# Fitting a nanobody to a RelE/StbE toxin

The target is an addiction module toxin of the RelE/StbE family, from the Patescibacteria group.

Target sequence: MIEVKFTRSFKKRSLKLSRRNQQLQKNLAKQLTLFEQDPFHPSLKTHYLEGKRTHQLSIWIQNNLRALCVKRDDYYIFFDLINHDQYYH

Starting nanobody: QVQLQESGGGLVQAGGSLRLSCAASGSTSSIIRMGWYRQAPGKQRELVAVIMKELIFYADSVKGRFTISRDNAKNTVYLQMDSLRPEDTAVYYCNALVLRRRPVDYWGQGTQVTVSS

Folding the sequences together gives this model.
Amino acid sequence: MIEVKFTRSFKKRSLKLSRRNQQLQKNLAKQLTLFEQDPFHPSLKTHYLEGKRTHQLSIWIQNNLRALCVKRDDYYIFFDLINHDQYYH
Amino acid sequence: QVQLQESGGGLVQAGGSLRLSCAASGSTSSIIRMGWYRQAPGKQRELVAVIMKELIFYADSVKGRFTISRDNAKNTVYLQMDSLRPEDTAVYYCNALVLRRRPVDYWGQGTQVTVSS
């Protein structure tokens, strides 16, 4: 089992996005559980970001939504949830 | 298969407190989220609180008054309900989200909470 931690910002954003979206709550539960078993499980579509973010990992949650984390020595820390559709506004 | 058993419901005066418990048994290793929903007469079942690892979600109507916690060793989830109001009167259902090929909900039988004014 891989140790995973969450920033306050990630927790707050998870709550905001999931508040009226039970399917998102379920998808988060599934994907984060898979990540703890295997950070590079195929269903996660895990990859390192490019450019200024080359140390950050992107995990697919659903549709255009991605969870972002960084690796520390002993754990991964999730710091953001990002919706690709909102990025192109 | 997962079985869920709620306990701790009852009658309480407004402003009072109750603590609900839900023990999961059976094939519990696949449980990925647990929590509580409630259903008042004539209303739809609504989320009260769920817990998944360090992530906890509360309905706006109970935030600051209810606290969810979990004992991982016993596969048991608790709901501490403080500052109870008559509008909290409902049947409270334990919920477990189980990961199979896709996430599947399991439900307890429910426990009645009645808050008198």

The site is mostly helical. The binder's CDR2 meets target F6, F10, K11 and their neighbors, while CDR1 and CDR3 lie along the helix carrying target K26, A29, K30 and T33. Numbering is sequential along each chain, not by an antibody scheme.

All structures and binding effects here are computed, not measured. Each candidate mutates the parent sequence, the best binder so far, and replaces it only if predicted binding improves.

## The three CDR loops

Problem: What do I32F in CDR1 and E54G in CDR2 do together?

Solution: Predicted affinity falls sharply. In the parent, I32 rests on target A29 and T33, and E54 on target F6. The candidate has no reliable pose, so added bulk and a lost side chain are both suspects.

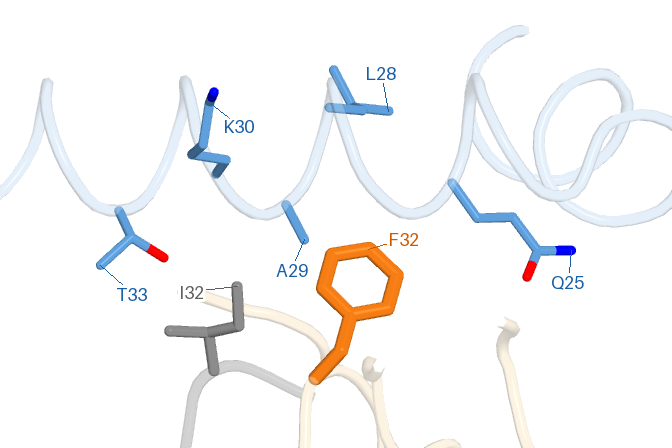
I32F near target A29, K30 and T33, with the old side chain gray, the new one orange and target residues blue. In every panel, a dashed line is a polar contact in that particular model; the description keeps to bonds found in a majority of the models.

Problem: How does K53V in CDR2 fare with L99Y in CDR3?

Solution: The pair brings a large predicted loss. Valine cannot keep K53's salt bridge to target E36, and tyrosine may fit poorly where L99 meets target K30. No dependable structure emerges to settle it.

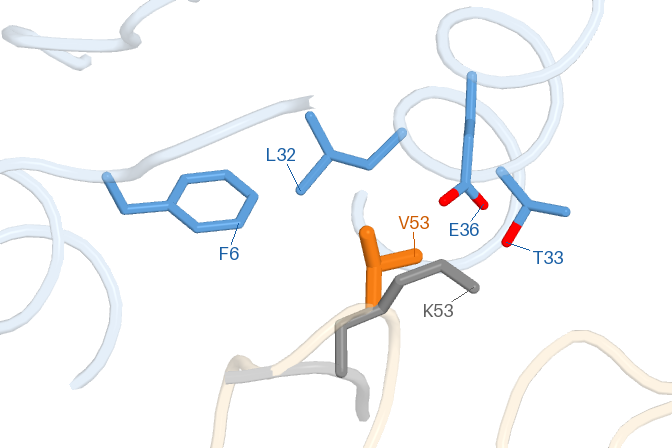
K53V near target T33 and E36.

Problem: What about V50G and L55Y in CDR2, plus P103A in CDR3?

Solution: Predicted binding is greatly reduced, with no trustworthy pose. V50 only grazes target Q25, P103 leans on target K30, and L55 nestles against target F6, F10 and K11. A tyrosine might crowd that aromatic patch.

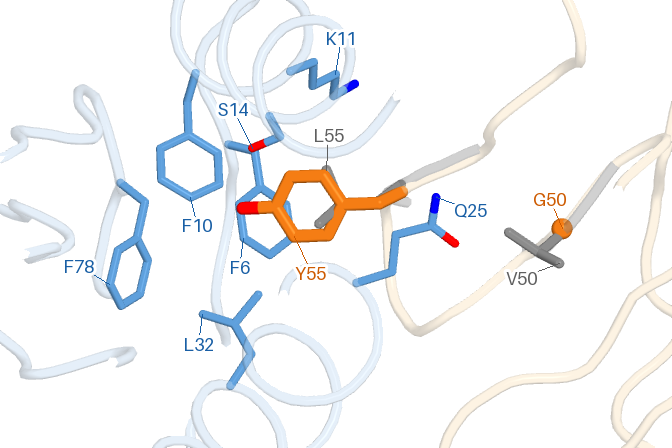
L55Y and V50G overlaid on the parent's pose, near target F6, F10, K11 and Q25.

Problem: What happens with I32M and L55N?

Solution: They are predicted to impair binding severely, and placement becomes uncertain. Methionine keeps the position facing target A29 nonpolar, so the likelier culprit is asparagine's polar amide beside the target's phenylalanines.

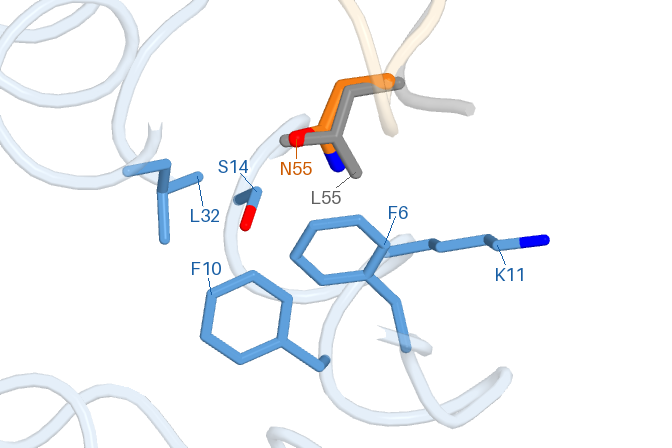
L55N overlaid on the parent's pose, near target F6, F10 and K11.

Problem: How does CDR3 respond to L97W and L99G?

Solution: Predicted affinity drops steeply. The leucines cover target K26 and K30, whose long carbon chains offer nonpolar surface. One cover grows and the other disappears; without a credible pose, their effects stay entangled.

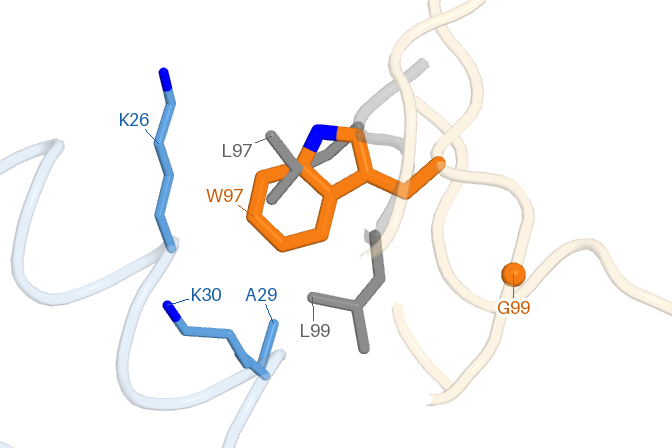
L97W and L99G near target K26, A29 and K30.

Problem: What does I32P do alone?

Solution: Predicted binding is reduced, and the pose is unresolved. Proline may reach target A29 and T33 less well than isoleucine, or may distort CDR1.

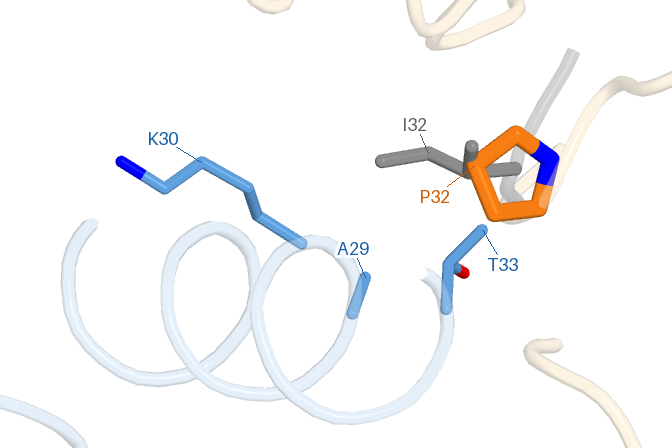
I32P near target A29, K30 and T33.

Problem: How do two charges in CDR2, L55R and Y58E, fare?

Solution: The predicted loss is large, with no settled pose. Y58 merely brushes target L15. Arginine at 55 would bring positive charge to the aromatic patch and target K11, a plausible mismatch.

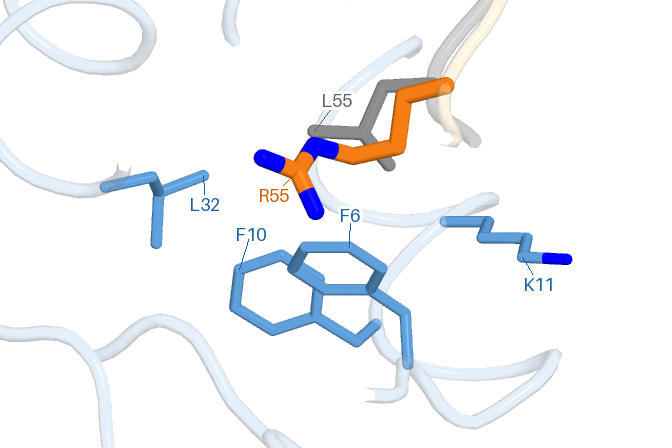
L55R overlaid on the parent's pose, near target F6, F10 and K11.

Problem: What follows from R33V in CDR1 with F57H in CDR2?

Solution: Predicted affinity falls a long way, and no convincing complex forms. R33 hardly reaches target Q25 and K26, whereas F57 spans target S14, L15 and S18. The smaller, more polar histidine may serve that surface poorly.

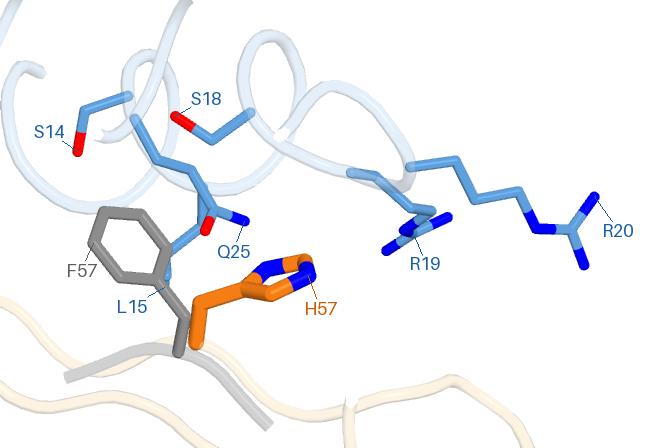
F57H near target S14, L15 and S18.

## The patch around target F10

Problem: What is the effect of L55M with P103T?

Solution: Predicted binding is improved, making this the parent sequence. M55 keeps target F10 and K11 but leaves F6, while T103 still meets target K30. Elsewhere, binder Y37 gains a hydrogen bond to target Q22, and binder R33 settles against the like-charged target K26. Methionine's flexibility may help, but neither mutation is isolated.

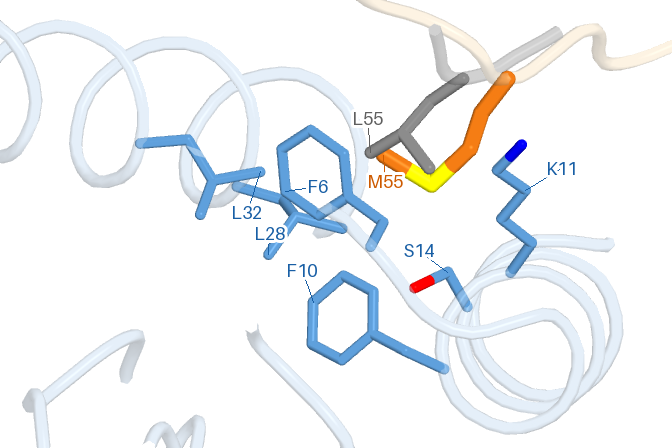
L55M near target F6, F10 and K11.

Problem: How does M55Y compare?

Solution: It is predicted to impair binding heavily, leaving no reliable pose. As a single change, it suggests that the space by target F10 and K11 suits a pliable nonpolar chain better than a rigid ring.

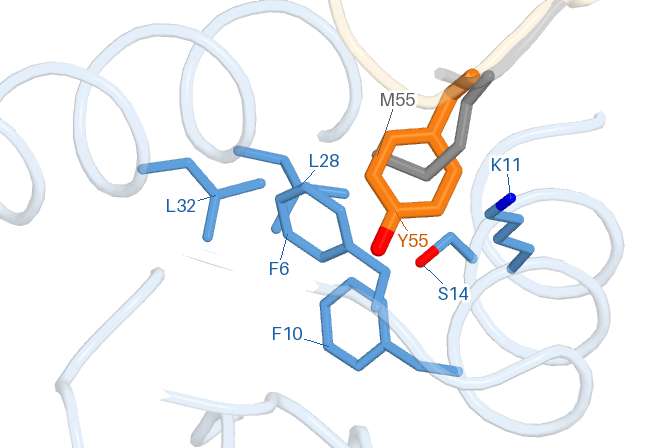
M55Y overlaid on the parent's pose, near target F6, F10 and K11.

## Around target Q25 and K26

Problem: What do V50N and L97Y do together?

Solution: Predicted affinity rises, and both carry forward. N50 turns a glancing contact with target Q25 into a hydrogen bond, and Y97 takes over leucine's place against target K26. Either could account for the gain.

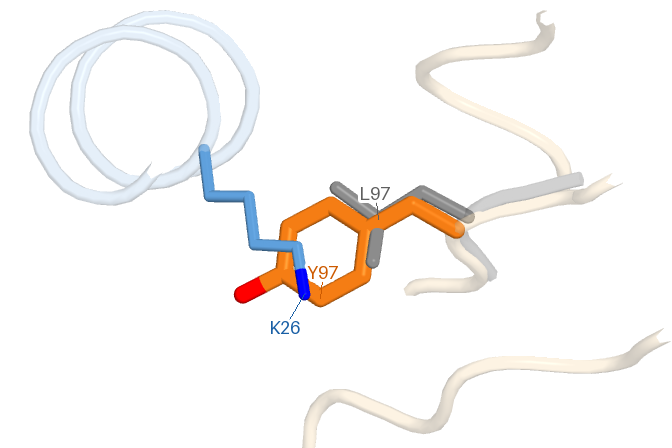
L97Y beside target K26.

Problem: What does R33V do by itself?

Solution: It gives a predicted gain and joins the parent sequence. By now R33 hydrogen-bonds to target Q25 but presses against target K26; valine just skims target A29. Relief from charge repulsion probably outweighs losing that bond and binder L47's contact with target Q22. This casts suspicion on F57H in the earlier pair, although that parent differed.

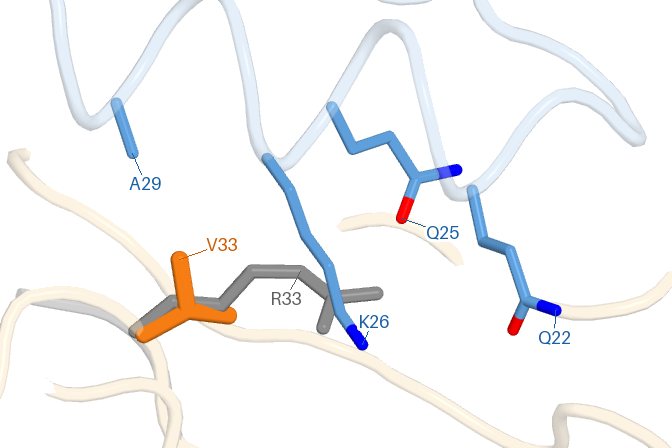
R33V near target Q25, K26 and A29.

Problem: How do I32M, F57Y and Y97W fare, one in each CDR?

Solution: Predicted binding is reduced. M32 keeps isoleucine's contacts. Y57 adds a hydrogen bond to target S14, and W97 spreads from target K26 onto Q22 and Q25, though binder T103 loses target K30. The mostly richer contacts don't explain the result.

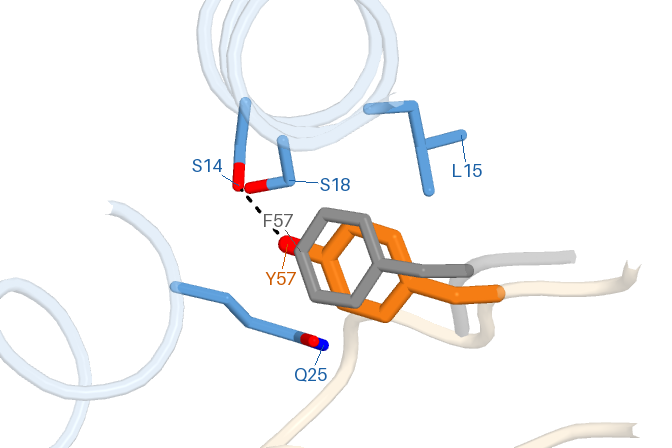
F57Y near target S14, L15, S18 and Q25.

## CDR2 and target K11

Problem: What happens with M52N and E54D in CDR2, plus V104A in CDR3?

Solution: The trio is predicted to improve binding and is kept. N52 largely gives up methionine's packing on target L28 and A29. D54 stays on target F6 but trades a salt bridge with target K11 for a backbone hydrogen bond. Position 104 has no steady contact either way.

Elsewhere, binder Y37 switches its hydrogen bond from target Q22 to K26, binder L47 gains a backbone hydrogen bond to Q22, and binder V33 reaches K26. The benefit may lie in this reseating.

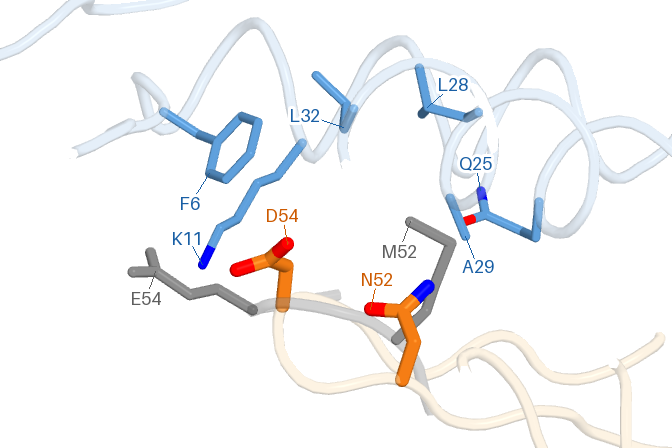
E54D and M52N near target F6, K11, L28 and A29.

Problem: What does M55E do?

Solution: Predicted affinity plunges, and the pose becomes uncertain. M55 lies against target F10, K11 and S14. Glutamate could in principle pair with the lysine, but burying charge beside phenylalanine probably costs more.

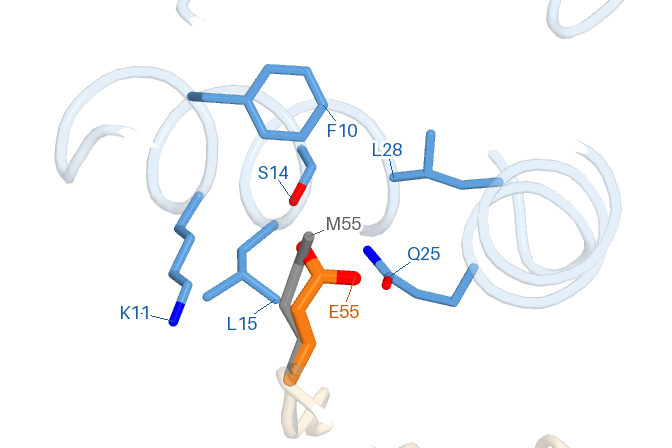
M55E overlaid on the parent's pose, near target F10, K11 and S14.

## CDR3 and the lysines of the target helix

Problem: How does I56F in CDR2 fare with Y97H in CDR3?

Solution: The result is a large predicted loss without a dependable pose. I56 scarcely meets target L15, while Y97 shelters target K26. Histidine offers less nonpolar surface, though phenylalanine could also disturb CDR2.

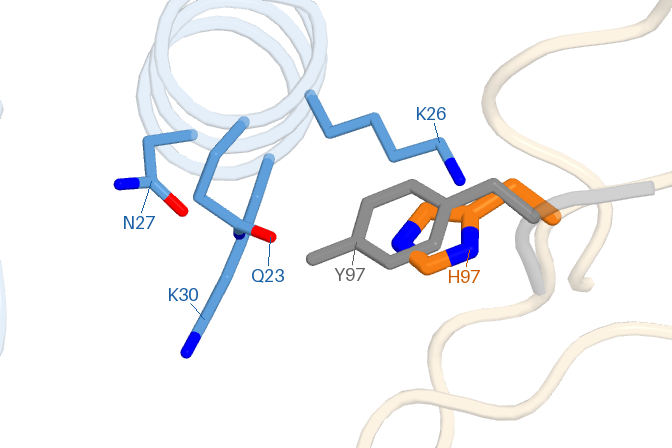
Y97H near target K26, N27 and K30.

Problem: What is the effect of L99Q?

Solution: Predicted binding is sharply reduced. L99 packs against target K30, T33 and L34; glutamine keeps the first two but loses L34. The backbone hydrogen bonds from binder L47 and D54 also vanish. This spot appears to favor a nonpolar chain.

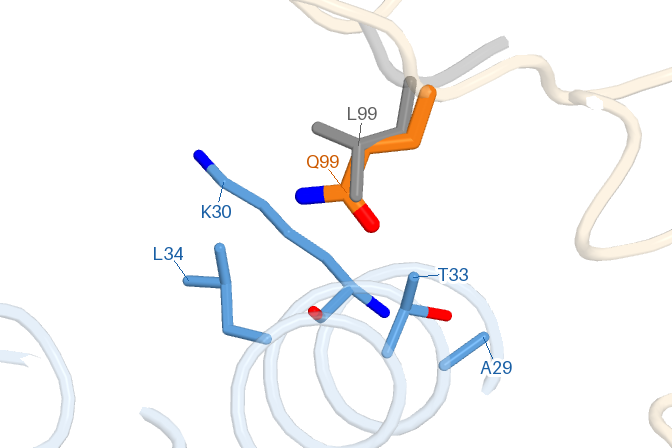
L99Q near target K30, T33 and L34.

Problem: What about Y97R?

Solution: It is predicted to impair binding strongly, and no credible pose remains. Replacing the ring on target K26 with a positive charge probably creates repulsion.

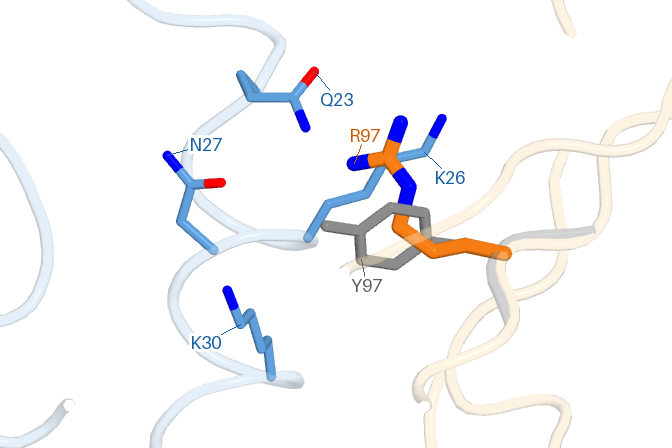
Y97R overlaid on the parent's pose, near target K26 and K30.

Problem: What does N95E in CDR3 do?

Solution: Predicted affinity falls steeply. N95's hydrogen bond to target K26 becomes a salt bridge, but binder V33 and Y37 lose that lysine, and binder L47 loses its bond to target Q22. The longer, charged side chain seems to disrupt more than it adds.

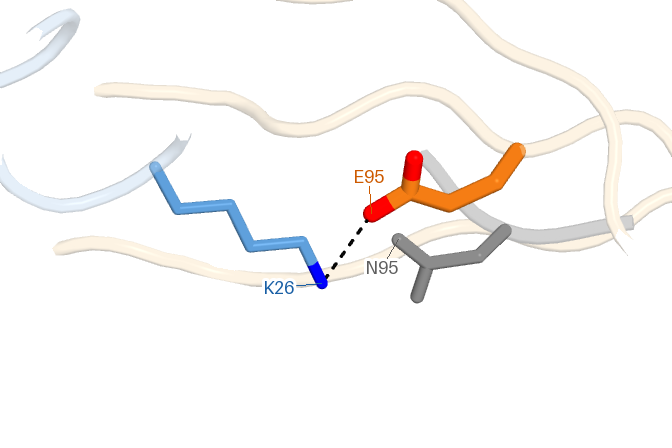
N95E beside target K26.

## The complete interface

The best design carries R33V, V50N, M52N, E54D, L55M, L97Y, P103T and V104A. Its predicted binding is far better than the starting nanobody's, and its interface is modelled with confidence.

Final sequence: QVQLQESGGGLVQAGGSLRLSCAASGSTSSIIVMGWYRQAPGKQRELVANINKDMIFYADSVKGRFTISRDNAKNTVYLQMDSLRPEDTAVYYCNAYVLRRRTADYWGQGTQVTVSS

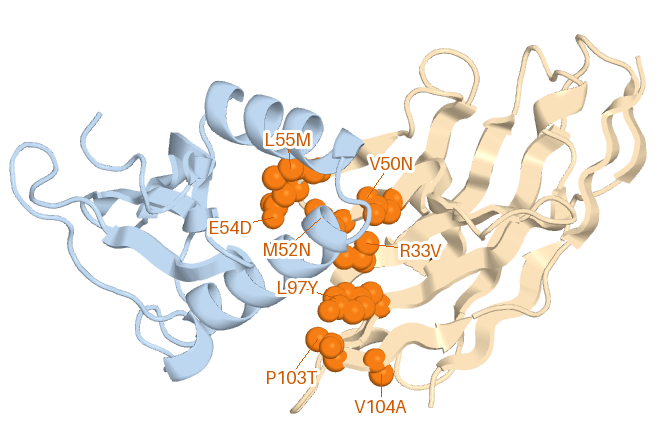
The final complex, with the target pale blue, the binder pale orange and side chains that differ from the start as orange spheres.

## What this target wants

The predictions favor surrounding target K26 with complementary partners: packing from binder V33 and Y97, hydrogen bonds from Y37 and N95, and a salt bridge from D105. They disfavor arginine at 33 or 97, and also glutamate at 95, despite its opposite charge.

Nonpolar side chains are favored elsewhere: binder M55 on target F10 and K11, F57 on target L15 and S18, I32 on target A29 and K30, and L99 on target K30, T33 and L34. Avoid tyrosine or charge at 55, proline at 32 and glutamine at 99.

Salt bridges from binder K53 to target E36 and binder D60 to target R19 appear in both the starting and final models, though neither is tested alone. Overall, the predictions favor a well-fitting network of contacts over any single added bond.